Reading a minibinder interface, mutant by mutant

The target is a polymerase beta nucleotidyltransferase domain-containing protein: MKDDLRREIESALREENFTLVKIILFGSRARGNHTSESDWDILIVVKEQLSPVKKRDIWLKIYRALHRKFPGNSFDIIIKSEQEFESEKSVVNTISSEAMKEGILL

The starting binder has 69 residues: QPPLYSEEYYYVRGEILFRVQEIIETSPKDEVYAKVAELLDEFFSNGEYEEFKPAIKKEVERRLKKRLN

The binder's helix 1 lies against a target helix bearing basic and aromatic side chains, from K55 to R68. Its helix 3 faces the target's acidic patch: D39 in a loop, D41 and D76 in strands. All structures and effects on binding here are computed, not measured.

Mutated residues are the binder's, and their contact partners are the target's. Each mutant is made from and compared with the current lead, initially the starting binder.

1. Problem: In helix 1, R13 hydrogen-bonds to Y63, and Q21 grazes D76 and I78. How do R13Y and Q21R rate for binding? Solution: Very harmful, the prediction says. Y13 packs on Y63, while R21 pairs with D76 and rests on I78. Binder E25 loses its salt bridge to K55, so disruption elsewhere may outweigh the gains.

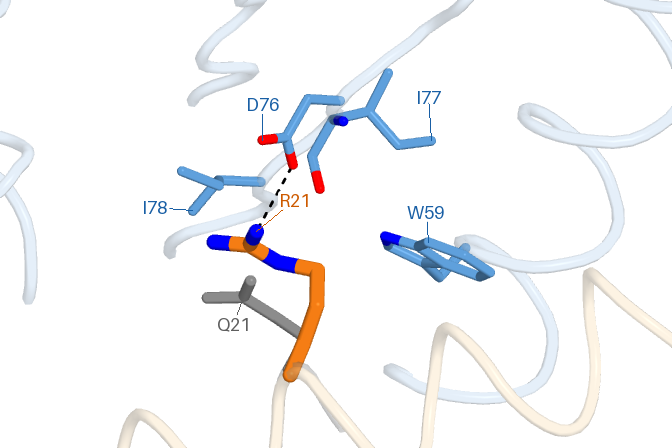
Q21R near target D76 and I78, with the old side chain gray, the new one orange and target residues blue. Each close-up shows one of several predicted models, with close polar atoms joined by dashes; the text counts only contacts that most of the models share.

2. Problem: In helix 3, K66 forms salt bridges with D39, D41 and D76; R67 pairs with D41 and D76 and packs on F26 and I95. Which way does affinity move with K66P and R67K? Solution: Sharply downward, as predicted. P66 holds no steady contact, and K67 keeps only D76. Proline removes a charge and probably strains the helix.

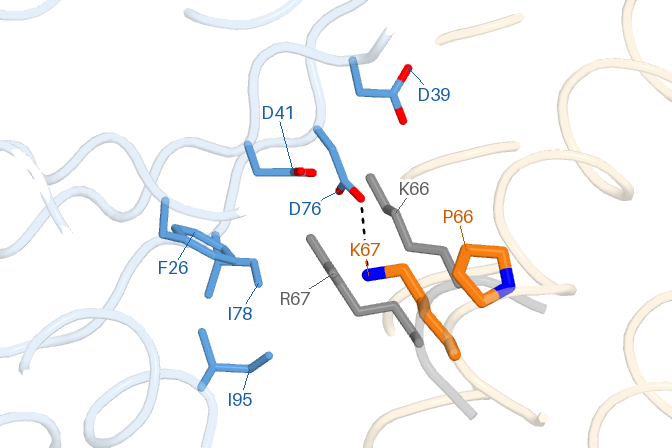
K66P and R67K beside target D39, D41 and D76.

3. Problem: F18 in helix 1 packs on K55, R56 and W59, while K66 engages the acidic patch. How do F18M and K66N affect the bound state? Solution: It is predicted to be greatly destabilised. No reliable pose emerges, perhaps because both helices lose an anchor.

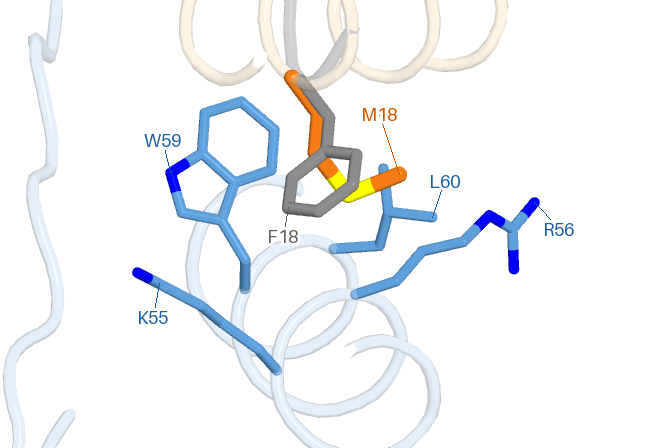
F18M, overlaid on the lead's pose, with target K55, R56 and W59.

4. Problem: Y10 in helix 1 rests on H67, and R67 pairs with D41 and D76. How would you rate Y10H with R67Y? Solution: Most likely very harmful. The binder's placement becomes uncertain, so contacts cannot explain the result, though tyrosine lacks arginine's charge.

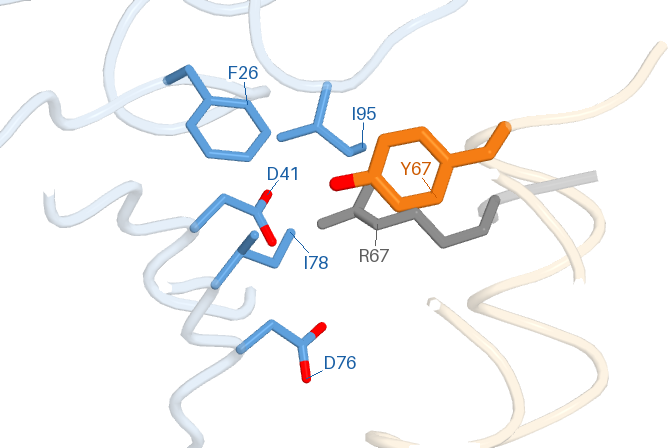
R67Y near target F26, D41 and D76.

5. Problem: L17 in helix 1 packs on Y63, and R67 reaches the acidic patch. Where do L17H and R67V take affinity? Solution: Far downward, by computation. H17 packs on W59 and Y63 and hydrogen-bonds to Y63, but V67 makes no lasting contact. Valine is probably too short and nonpolar here.

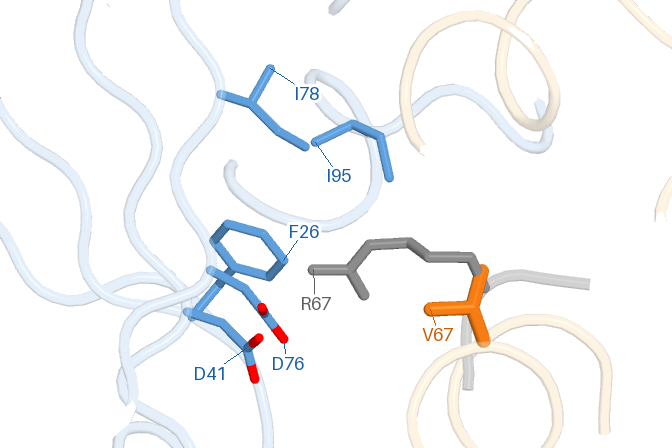
R67V near target D41, D76 and I95.

6. Problem: E25 in helix 1 pairs with K55. R63 in helix 3 packs and pairs with D76 and hydrogen-bonds to the F75 backbone. What do E25Q and R63L do to the bound state? Solution: The modelled complex is destabilised. Q25 still hydrogen-bonds to K55, but L63 only brushes D76. Giving up charge pairs is a plausible cost.

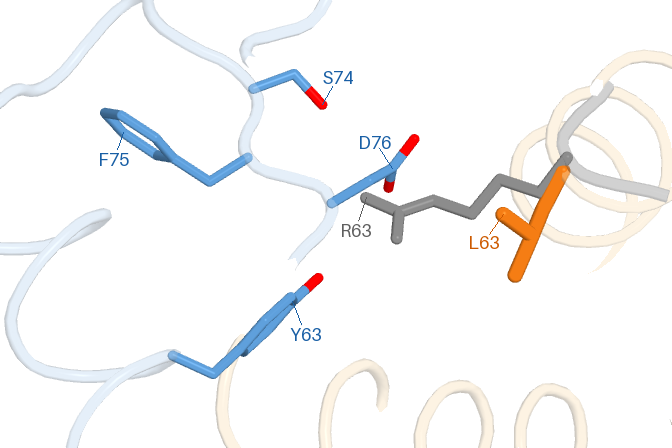
R63L beside target F75 and D76.

7. Problem: Y10 packs on H67, while R67 spans D41, D76, F26 and I95. Do Y10L and R67K help binding? Solution: They are expected to harm it. L10 retains H67, but K67 holds only D76. Lysine preserves charge without arginine's broad guanidinium group, which may matter, although Y10L could contribute.

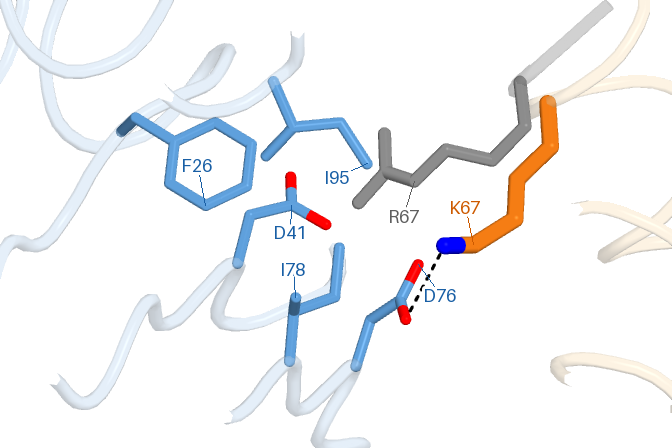
R67K near target D41, D76 and I95.

8. Problem: R63 and R67 both pair with D76. Which way does affinity go with R63K and R67Q? Solution: Steeply downward, in the prediction. K63 keeps the salt bridge without the F75 backbone bond, and Q67 merely skims D76 and I95. The acidic patch probably misses the positive charge.

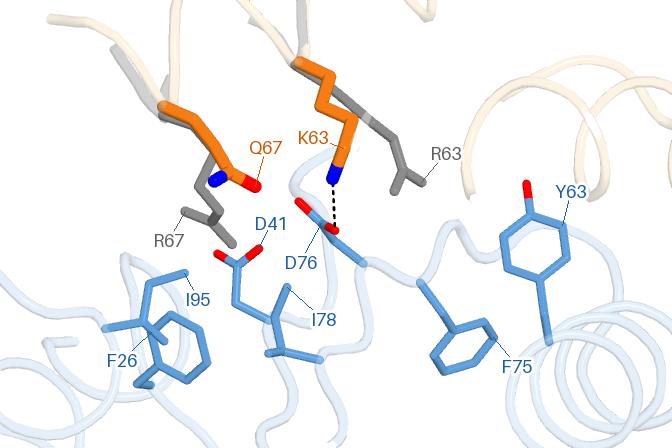
R63K and R67Q with target D41, F75 and D76.

9. Problem: L17 packs on Y63, and R62 in helix 3 pairs with D39. How does the bound state respond to L17F and R62H? Solution: It is strongly destabilised, as computed. F17 hardly meets W59 or Y63, and H62 hardly reaches D39. The larger ring may fit poorly, and mostly neutral histidine is a weak partner for aspartate.

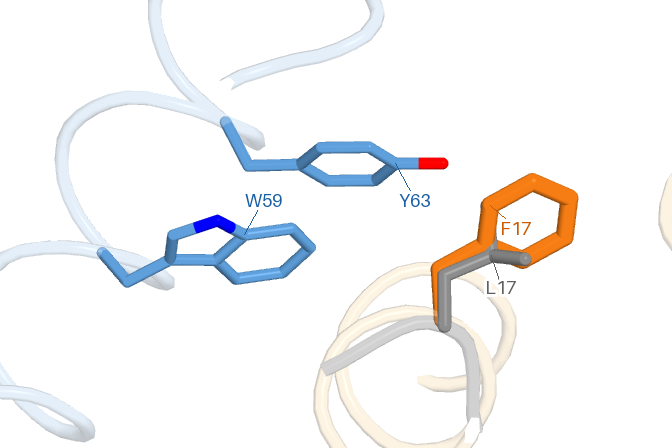
L17F beside target W59 and Y63.

10. Problem: E15 in helix 1 pairs with R56 and R64, while R63 holds F75 and D76. What is your rating of E15W and R63I? Solution: Very harmful, most likely. W15 just grazes L60, and I63 scarcely reaches D76. Neither hydrophobic side chain can replace a salt bridge, which may explain the loss.

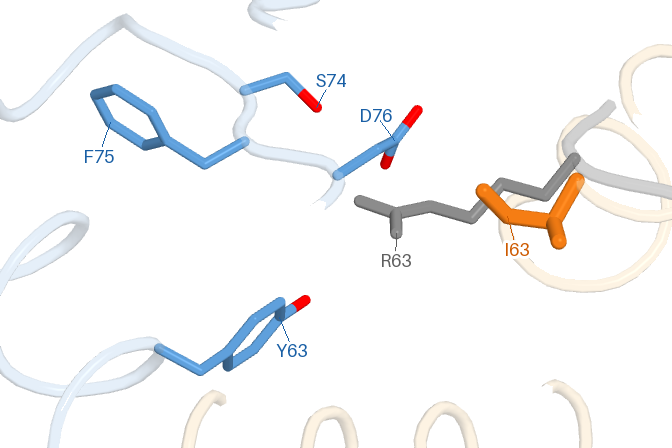
R63I near target F75 and D76.

11. Problem: R13 hydrogen-bonds to Y63, and E50 in helix 3 has no steady partner. Which direction does affinity take with R13E and E50D? Solution: Upward, by prediction, and this mutant becomes the current lead. E13 keeps the Y63 bond, and D50 stays out of contact. Binder E25 gains K80, though E15 loses R64 and L17 loosens from Y63. Negative charge may suit the basic target helix, but neither mutation is tested alone.

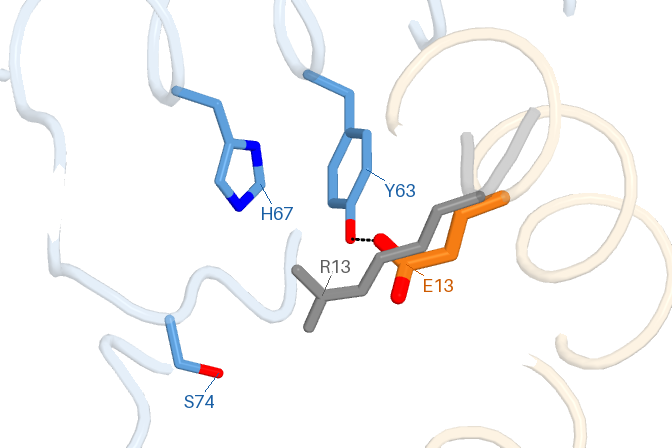
R13E with target Y63, H67 and S74.

12. Problem: Y11 in helix 1 packs on R64, and R63 now bonds to Y63 as well as F75 and D76. How do Y11A and R63K affect the bound state? Solution: It is predicted to be essentially unaltered, so the lead stands. A11 still touches R64, and K63 keeps just the D76 salt bridge. Charge may suffice at 63, unless the mutations offset each other.

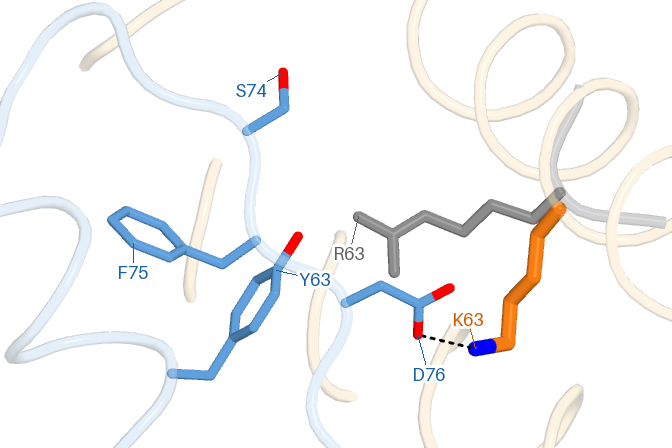
R63K beside target Y63, F75 and D76.

13. Problem: Q1, in the terminal loop, has no steady partner; G14 in helix 1 lightly touches W59, L60 and Y63. How would you judge Q1L and G14M? Solution: Very harmful, in the calculation. L1 stays free, while M14 packs on L60, Y63 and R64. Despite that added contact, methionine may crowd a spot where glycine lets the helices sit close.

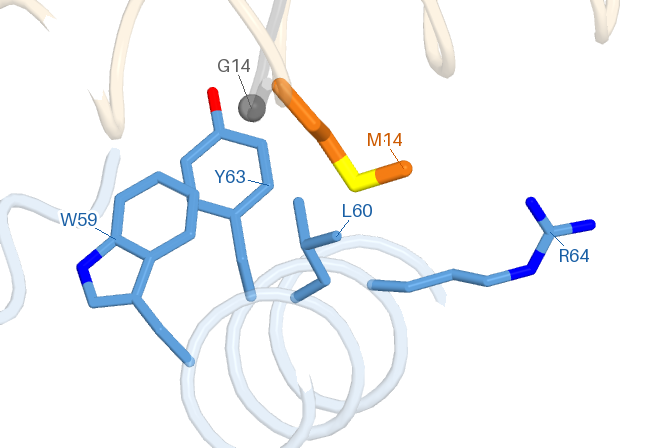
G14M against target L60, Y63 and R64.

14. Problem: In helix 1, E7 brushes R64 and R68, and L17 brushes W59 and Y63. Where does affinity go with E7Q and L17A? Solution: Downward, as modelled. Q7 packs on R68 and A17 on W59 and Y63, but binder F18 loses K55 and E25 loses K80. The helix may settle differently, with less attraction to the target's arginines.

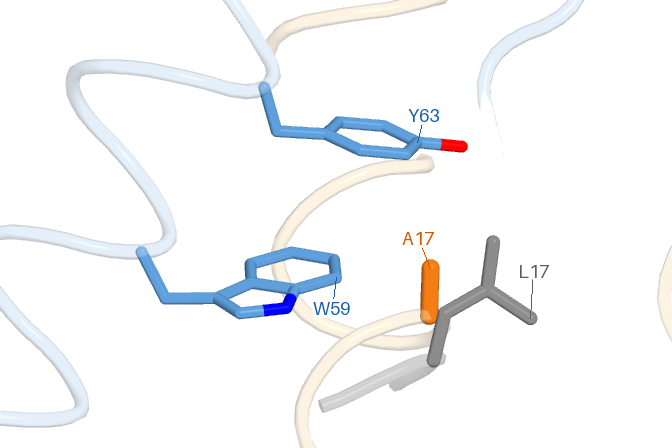
L17A beside target W59 and Y63.

15. Problem: E7 lies near R64 and R68, and E13 hydrogen-bonds to Y63. What becomes of the bound state with E7L and E13L? Solution: It is expected to be destabilised. L7 packs on R68, while L13 makes only glancing contact with Y63. Losing a hydrogen bond and negative charge beside a basic surface is the likely cause.

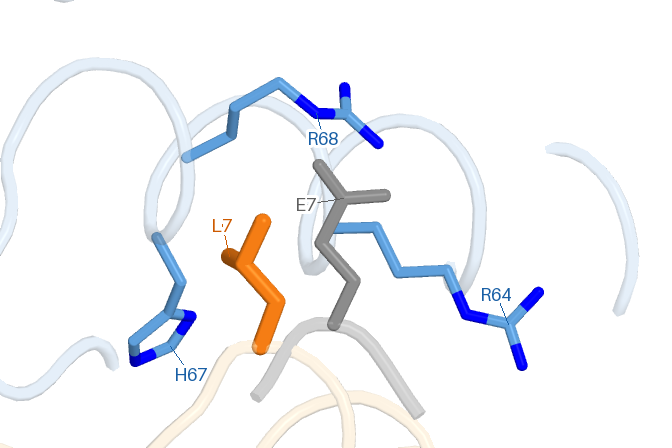
E7L near target R64, H67 and R68.

16. Problem: Y11 packs on R64; R67 pairs with D41 and D76 and touches I95. How do Y11W and R67H rate? Solution: Neutral, most likely, and the lead is unchanged. W11 keeps R64, and H67 hydrogen-bonds to D76. That bond may partly replace arginine's, or tryptophan may compensate; the contacts do not decide it.

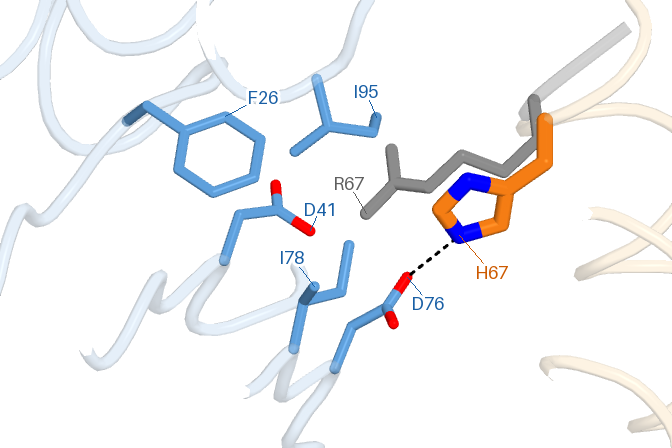
R67H with target D41, D76 and I95.

17. Problem: Y11 rests on R64, and A34 in helix 2 has no steady partner. Which way do Y11A and A34G move affinity? Solution: Upward, in the prediction, making this the current lead. A11 still packs on R64, and G34 stays out of contact. The tyrosine ring seems dispensable, but the contacts do not explain the gain.

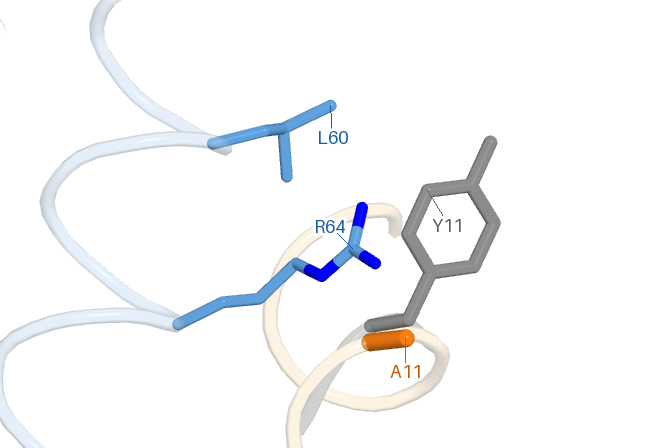
Y11A near target L60 and R64.

18. Problem: K66 pairs with D39, D41 and D76, and R67 now with D76 alone. How would you describe the bound state with K66W and R67M? Solution: Greatly destabilised, as computed. W66 packs on F26, D76 and I78, while M67 only skims I78. Hydrophobic packing apparently cannot replace charge pairing at the acidic patch.

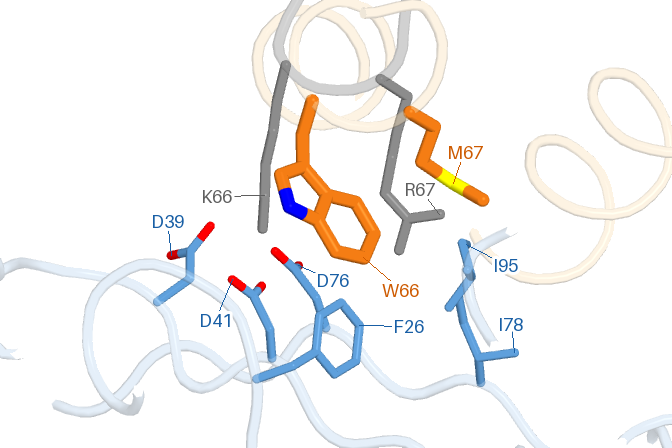
K66W and R67M with target F26, D76 and I78.

The best design is mutant 17, which carries Y11A, R13E, A34G and E50D. Its modelled interface is confident, and it is predicted to bind far better than the starting binder.

Its sequence is: QPPLYSEEYYAVEGEILFRVQEIIETSPKDEVYGKVAELLDEFFSNGEYDEFKPAIKKEVERRLKKRLN

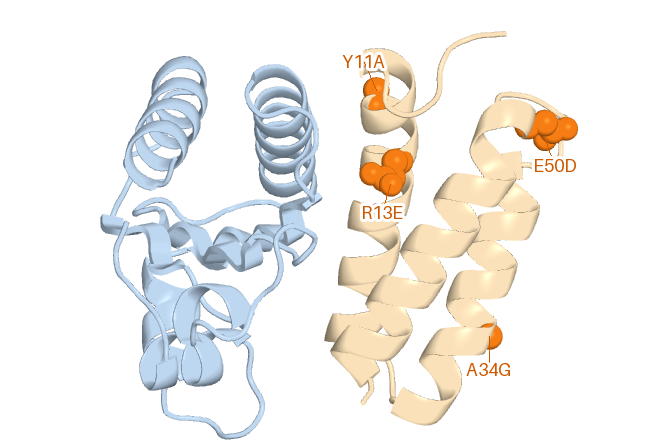
The final complex, with the target pale blue, the binder pale orange and side chains that differ from the start as orange spheres.

What does this target want? Because mutations come in pairs, single-position preferences remain inferences. On binder helix 3, the predictions favor positive side chains at 62, 63, 66 and 67, facing target D39, D41 and D76. Lysine at 63 and histidine at 67 are each tolerated in one pairing, but every mutant with a hydrophobic residue at 63, 66 or 67 fares worse.

On binder helix 1, they favor glutamates at 7, 13, 15 and 25, near target R68, Y63, R56 and K80 respectively. They also favor keeping Y10 on target H67, F18 on target K55, R56 and W59, and leucine at 17. Alanine suffices at 11. The predictions argue against bulk at 14, proline at 66, and trading salt bridges for hydrophobic contact.